The target is a Knr4/Smi1-like domain-containing protein from Alteromonadales, possibly a single domain of it, and the binder is a 125-residue nanobody. All structures and binding effects here come from computation, not measurement. Residues are numbered sequentially along each chain, without an antibody numbering scheme.

Target sequence: METMNLYQSFVEKFAQSTATASISELESVESTLKAELPGSYKNFIASFGATHNPTLLDVTVETDSDLSDLNEFVQVSNFVKFNEMYWSGGMPRTVYAFATDCSGNAFCFELSSDIGEVFLYDTDFNELESLELTFDQLLGEYLSLVGV

Starting design: EVQLQASGGGFVQPGGSLRLSCAASGYSFRGLTMGWFRQAPGKEREFVSAILGFSGGKTYYADSVKGRFTISRDNSKNTVYLQMNSLRAEDTATYYCAPGVYLDGEWQTSFYDYWGQGTQVTVSS

The predicted pose of the binder on its target:
Amino acid sequence: METMNLYQSFVEKFAQSTATASISELESVESTLKAELPGSYKNFIASFGATHNPTLLDVTVETDSDLSDLNEFVQVSNFVKFNEMYWSGGMPRTVYAFATDCSGNAFCFELSSDIGEVFLYDTDFNELESLELTFDQLLGEYLSLVGV
Amino acid sequence: EVQLQASGGGFVQPGGSLRLSCAASGYSFRGLTMGWFRQAPGKEREFVSAILGFSGGKTYYADSVKGRFTISRDNSKNTVYLQMNSLRAEDTATYYCAPGVYLDGEWQTSFYDYWGQGTQVTVSS
């Protein structure tokens, strides 16, 4: 399974710790949000947990990348409460955060879609932009940065 | 529906030049690492060149094509190019474009299943 090899490679290169989660915990988040999480994200989290990836900052700086560092996935047990904090702080309620960079900007999916298109919410400027990548593609781009 | 289409191949004499194009409809690859690959009859598909999506457009080449081939991208046209100069008989192959991931010293395309039709390059006197 090529997608699982992608996830395993990402975890091997970047993850230093993880908060485990089950598929049933993810389904509870979906019920609460009244939304479907992307299948790719659910597969990743169910297999590897919500990982903490602190070395990605160094990688993005060393390669002069335009990507923000995917520093930490939001813990599934705190997912809804975490998002209520960001929504109250100005994040559009059309998206929800699944991870943050080291500065607290949020990687987001759209509530109305399960295809896994990734957006970045910049908390300093209150701006939301599409990265024009799916979840799987985003992980692949970090691996390609290291591979150089 | 996503379709990647390589084009610009043809018949050329040794020492000649060709420019290949790779375009997609219904799919943005502006943020993706993209590559050119080639396959001669009876051989495995091999890496030719890649251009990164998010690292200032950094480029990589197989040793066999360094100095002769140049990869580039035009994100306004959602298109990747391969300029092939100083062509040799051993460059004869079907050329393909695809997104890829660099992993453990290899360019891998198996993570994304976006192969389209290739374009034939034939170098012969």

In the starting model, CDR1 lies against a target loop and the helix that follows it. Binder S28 and R30 engage target E132, binder L32 rests on target L133 and Q137, and binder Y27 and T33 hydrogen-bond to target Q137 and E141, respectively. In CDR2, F54 meets the target's S65–L67 loop. CDR3 spans target E2 and L6, the helix around Q137–S144, and G147, while binder L52 and Y60 touch the target's terminal V148. Each round modifies the parent, the best design so far.

## Round 1: Q108V

Binder Q108, in CDR3, has no lasting contact with the target. With Q108V introduced, the predicted affinity holds steady. Valine makes no lasting contact either, which probably explains the indifference, although binder F111 trades target E2 for Q137. The parent stays.

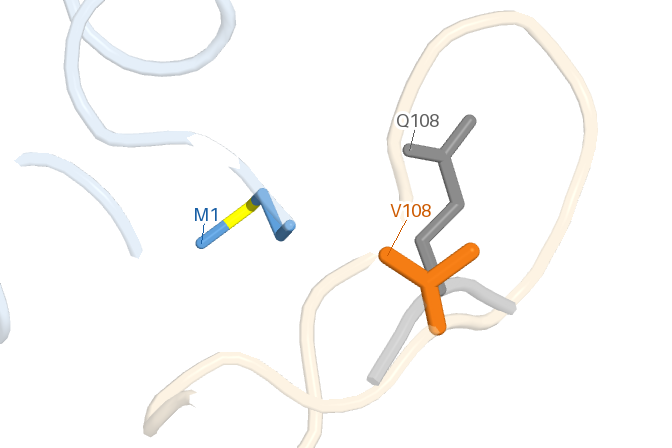
Q108V near target M1, with the old side chain gray, the new one orange and target residues blue. Only one of the repeated predictions is pictured each time, with dashes for its possible hydrogen bonds; the discussion ignores those that don't recur across predictions.

## Round 2: G31K and V101P

In CDR1, G31 grazes target L133 and E141; in CDR3, V101 sits against target G140 and L143. If we introduce G31K and V101P, what we see in the model is steady binding. The lysine leans on target E132 without forming a salt bridge. The proline keeps target G140 but loses L143, which binder L103 picks up. Gains and losses may cancel, and neither replacement is kept.

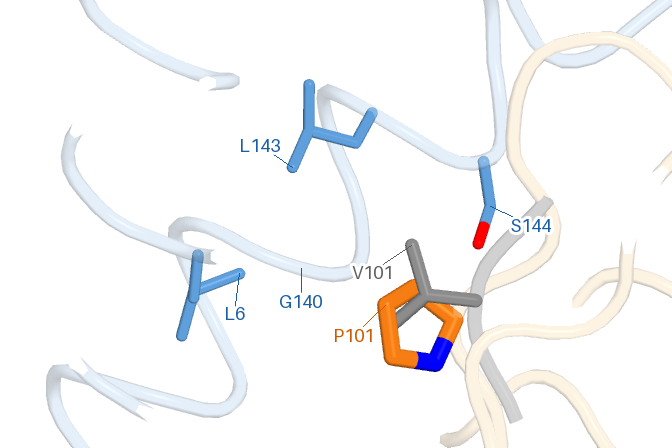
V101P with target L6, G140, L143 and S144.

## Round 3: G31T

Binder G31, with no side chain, only skims target L133 and E141. The G31T variant is predicted to bind the target better. Threonine hydrogen-bonds to the backbone of target L131 and E132 and nestles against L133. Its short, hydroxyl-bearing side chain seems well matched to this loop's exposed backbone. The variant becomes the parent.

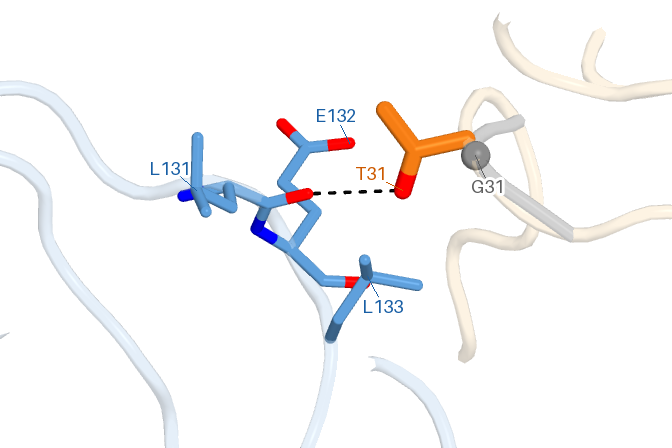
G31T with target L131, E132 and L133.

## Round 4: Y102A

Y102, in CDR3, hydrogen-bonds through its backbone to target S144. Model output for Y102A: improved binding to the target. Alanine keeps that bond and fits against target G147, while binder W107 gains contact with target V148. Removing the ring plausibly lets CDR3 settle closer to the target's tail. Y102A is carried forward.

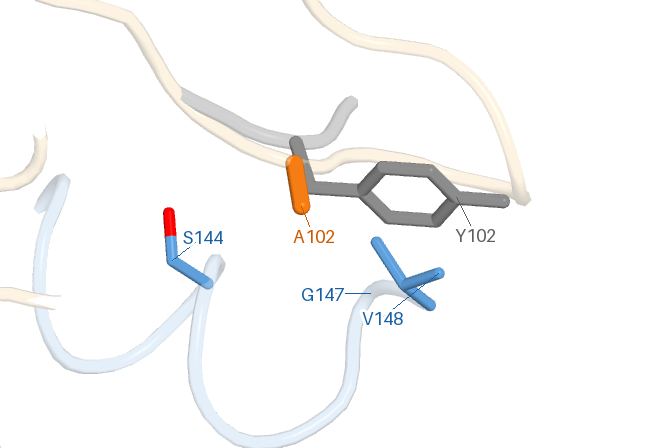
Y102A with target S144, G147 and V148.

## Round 5: T33A and F111L

In CDR1, T33 hydrogen-bonds to target E141 through both backbone and side chain; in CDR3, F111 lies on target E2 and L6. With T33A and F111L introduced, the predicted affinity falls sharply. The model cannot place this binder reliably, so no new contacts can be read. Losing the hydroxyl, the aromatic ring or both could be responsible. The parent stays.

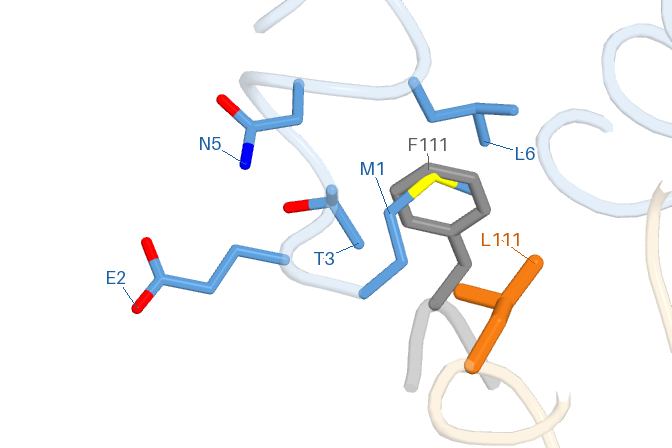
F111L with target M1, E2, T3, N5 and L6.

## Round 6: W107Y

W107, in CDR3, covers target V148. If we introduce W107Y, the model gives looser binding. Tyrosine has no stable hold on the target, and a new backbone bond between binder D104 and target G147 does not compensate. The larger indole is probably needed to reach the valine, so W107 remains.

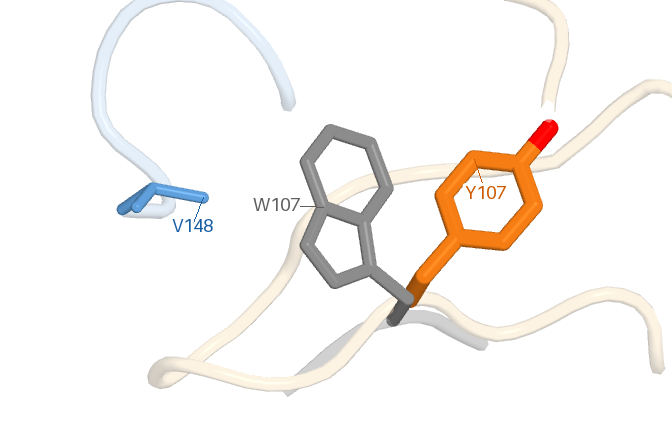
W107Y with target V148.

## Round 7: E106D

E106, also in CDR3, makes no persistent target contact. The E106D variant is expected to bind the target worse. Aspartate brushes target G147, and binder R30 gains packing against target E132. These contacts do not explain the loss; the shorter side chain may alter the loop's preferred shape. The parent is unchanged.

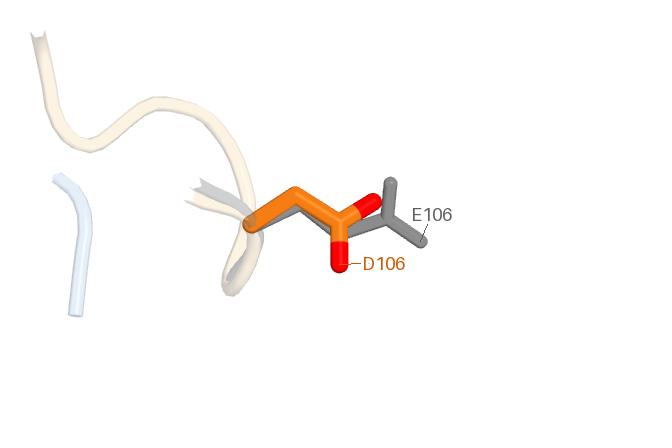
E106D, with no target residue close enough to be drawn.

## Round 8: L32S

L32, in CDR1, rests on target L133 and Q137. Model output for L32S: severely impaired binding to the target. Serine only skims those residues and target E141. A small polar group probably leaves unfilled the nonpolar patch that leucine covers. We keep L32.

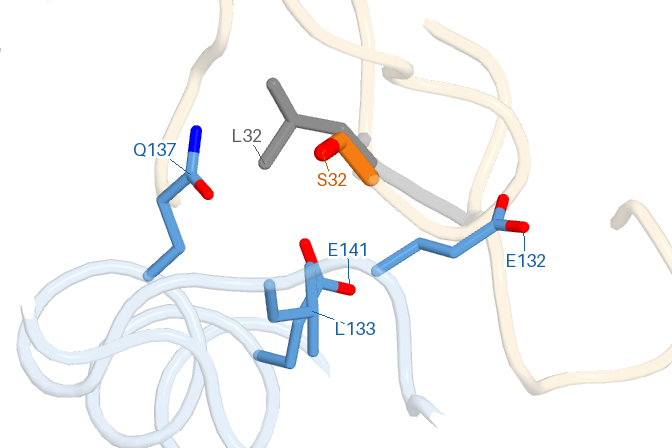
L32S with target E132, L133, Q137 and E141.

## Round 9: L103S

L103, in CDR3, makes glancing contact with target S9 and L143. With L103S introduced, the computed affinity drops steeply, and no dependable bound arrangement emerges. Such light contacts hardly account for this. Leucine may shield the space between the two target helices or support CDR3 itself. The replacement is dropped.

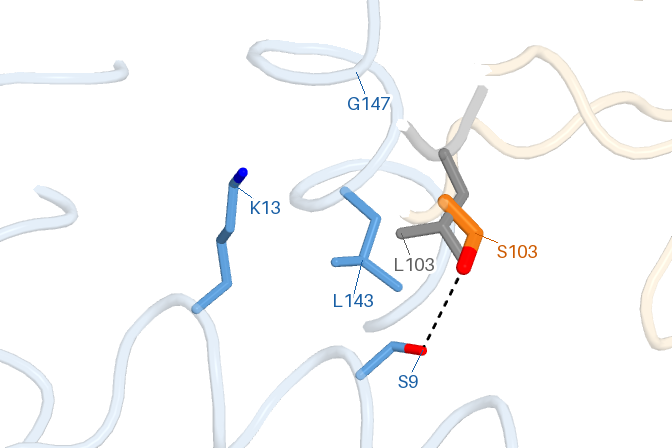
L103S with target S9, K13, L143 and G147.

## Round 10: F54R and Q108V

In CDR2, F54 lies against target D66, L67 and L133, while binder Q108 has no regular partner. If we introduce F54R and Q108V, we see tighter predicted binding. Arginine forms a salt bridge with target D66, bonds through its backbone to S65 and D66, and lies along L67 and E141. Binder D104 gains a backbone bond to target G147, while binder T31 lets go of target L131 and L133.

V108 still finds no partner and was neutral on an earlier parent, so arginine, whose charge suits this acidic surface, is the likelier contributor, though it is not tested alone. Both replacements enter the parent.

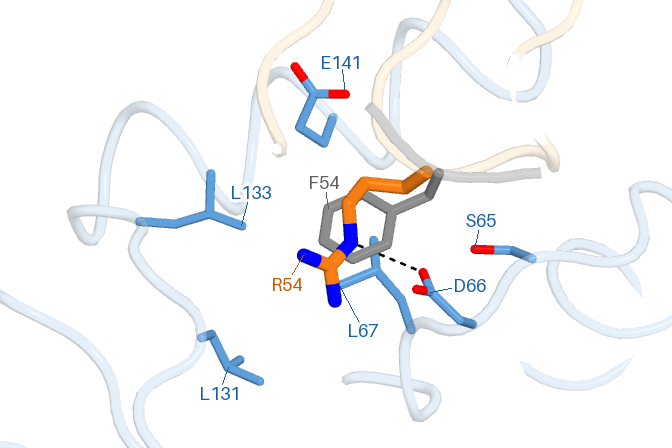
F54R with target S65, D66, L67, L131, L133 and E141.

## Round 11: S28T

S28, in CDR1, now only brushes target E132. The S28T variant is predicted to bind about as well. Threonine makes the same faint contact, its extra methyl apparently adding nothing at this edge of the interface. The parent stays.

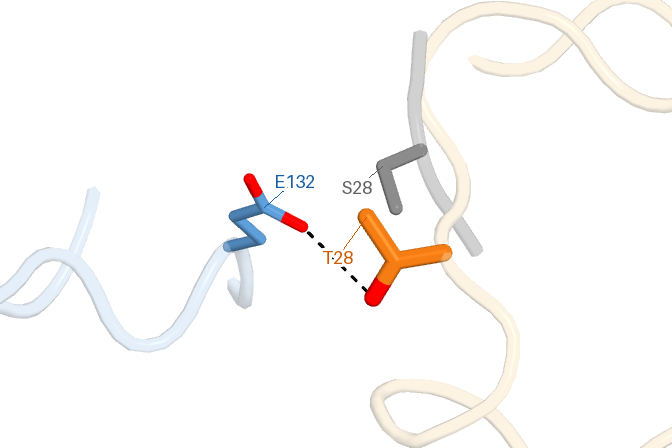
S28T near target E132, with the old binder laid onto the new pose.

## Round 12: R54Y

Binder R54 pairs with target D66 and contacts S65, L67 and E141. Model output for R54Y: essentially unaltered binding to the target. Tyrosine keeps the backbone bonds, lies against target D66, L67 and L133, and hydrogen-bonds to the backbone of L131. Binder S55 loses its bond to target T63. The salt bridge thus appears replaceable: a large side chain with a polar tip, which phenylalanine lacks, may be enough. R54 is retained.

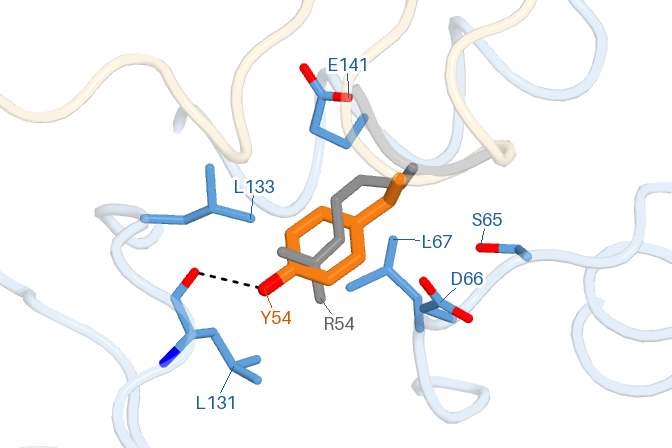
R54Y with target S65, D66, L67, L131, L133 and E141.

## Round 13: Y112T

Y112, in CDR3, lies against target Q137. With Y112T introduced, the modelled affinity falls a long way. Threonine holds no target contact, binder A102 loses its packing on target S144 and G147, and binder L103 shifts from target S9 to K13 and V146. The ring probably both reaches the helix and positions the rest of CDR3. Y112 stays.

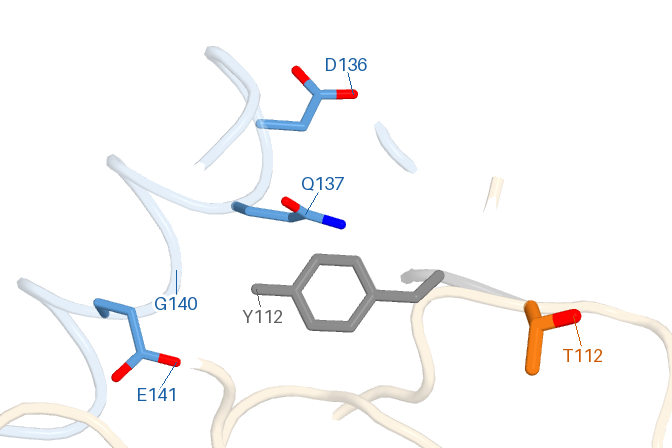
Y112T with target D136, Q137, G140 and E141.

## Round 14: F111S

Binder F111 now sits on N5 and L6 in the target's first helix. If we introduce F111S, the prediction is much looser binding. Serine loses touch with the target, and binder L103, D104 and Y112 give up contacts with target S9, G147 and Q137, respectively. This spreading loss suggests that the phenyl ring anchors the loop. The parent is kept.

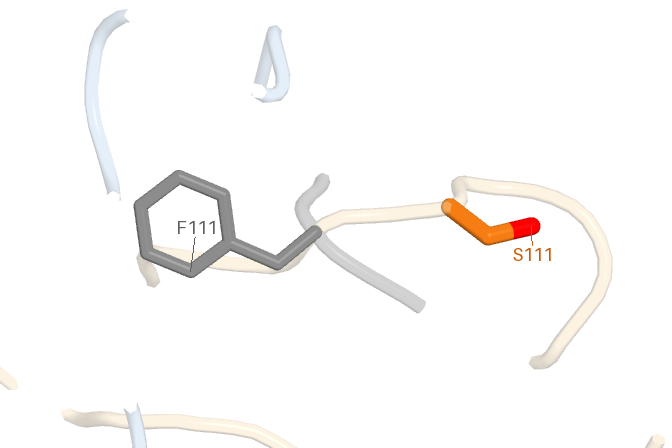
F111S, with the old binder laid onto the new pose and no target residue close enough to be drawn.

## Round 15: A102Y

Binder A102 fits against target S144 and G147, with a backbone bond to S144. The A102Y variant is predicted to bind far worse. The restored tyrosine keeps that bond and the G147 contact, but binder D104 loses both its salt bridge to target K13 and its backbone bond to G147. As in round 4, bulk here seems to keep CDR3 from seating closely. Alanine stays.

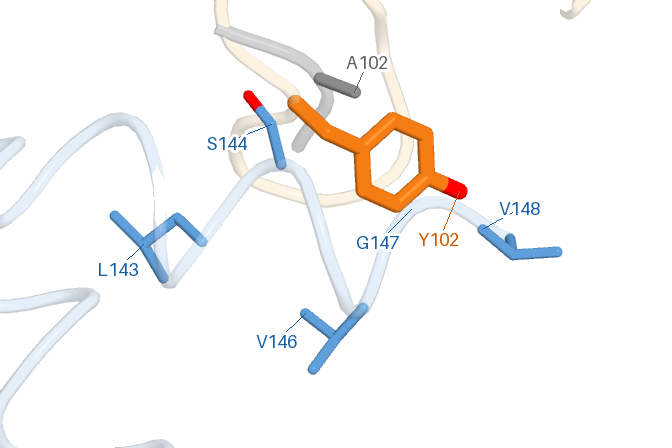
A102Y with target L143, S144, V146, G147 and V148.

## Round 16: F111M and Y112Q

Binder F111 covers target N5 and L6, and binder Y112 meets target Q137. Model output for F111M with Y112Q: greatly impaired binding to the target. Methionine merely grazes target M1, glutamine finds no stable partner, and binder G105 loses its backbone bond to target G147. Flexible chains seem poor substitutes for these rings, though their separate effects are unknown. Neither is kept.

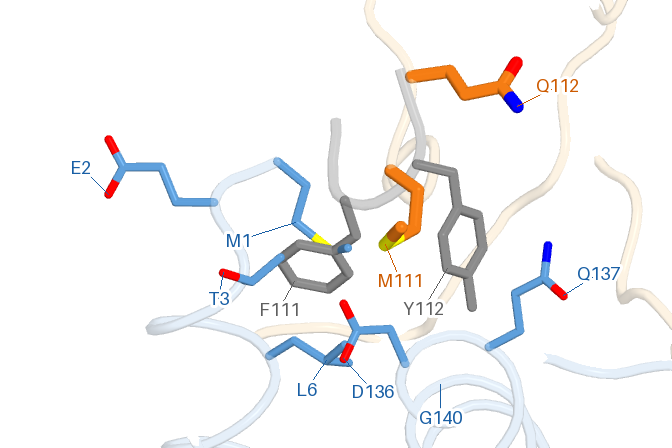
F111M and Y112Q with target M1, E2, T3, L6, D136, Q137 and G140.

## The final design

The best design is the parent from round 10, carrying G31T, F54R, Y102A and Q108V. It is predicted to bind far better than the start, with a confidently modelled interface.

Final sequence: EVQLQASGGGFVQPGGSLRLSCAASGYSFRTLTMGWFRQAPGKEREFVSAILGRSGGKTYYADSVKGRFTISRDNSKNTVYLQMNSLRAEDTATYYCAPGVALDGEWVTSFYDYWGQGTQVTVSS

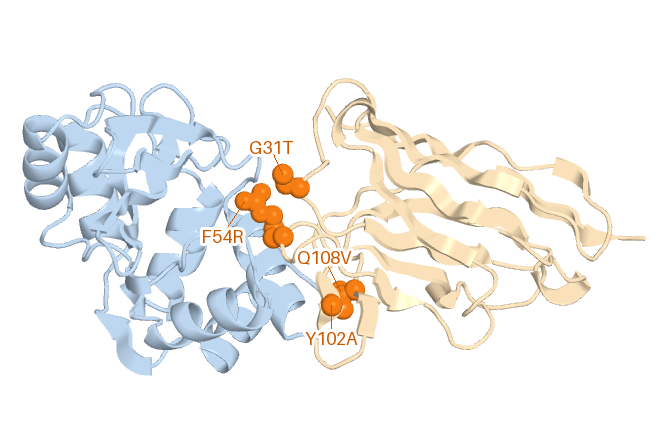
The final complex, with the target pale blue, the binder pale orange and side chains that differ from the start as orange spheres.

## What this target wants

The predictions favor nonpolar and aromatic anchors on the binder: L32 against target L133 and Q137, L103 by target S9, W107 on target V148, F111 on target N5 and L6, and Y112 on target Q137. They favor a small residue at binder position 102, apparently letting binder D104 and G105 bond to the backbone of target G147 and D104 pair with target K13.

Along the target's acidic surface, the models favor threonine at binder position 31 for the E132 backbone, and arginine or tyrosine at binder position 54 beside D66. Binder R30 and T33 engage target E132 and E141, though neither is tested alone. Binder positions 28 and 108 tolerate the replacements tried. The predictions argue against shrinking the anchors, placing a bulky ring at 102, or shortening binder E106, even though it makes no lasting contact with the target.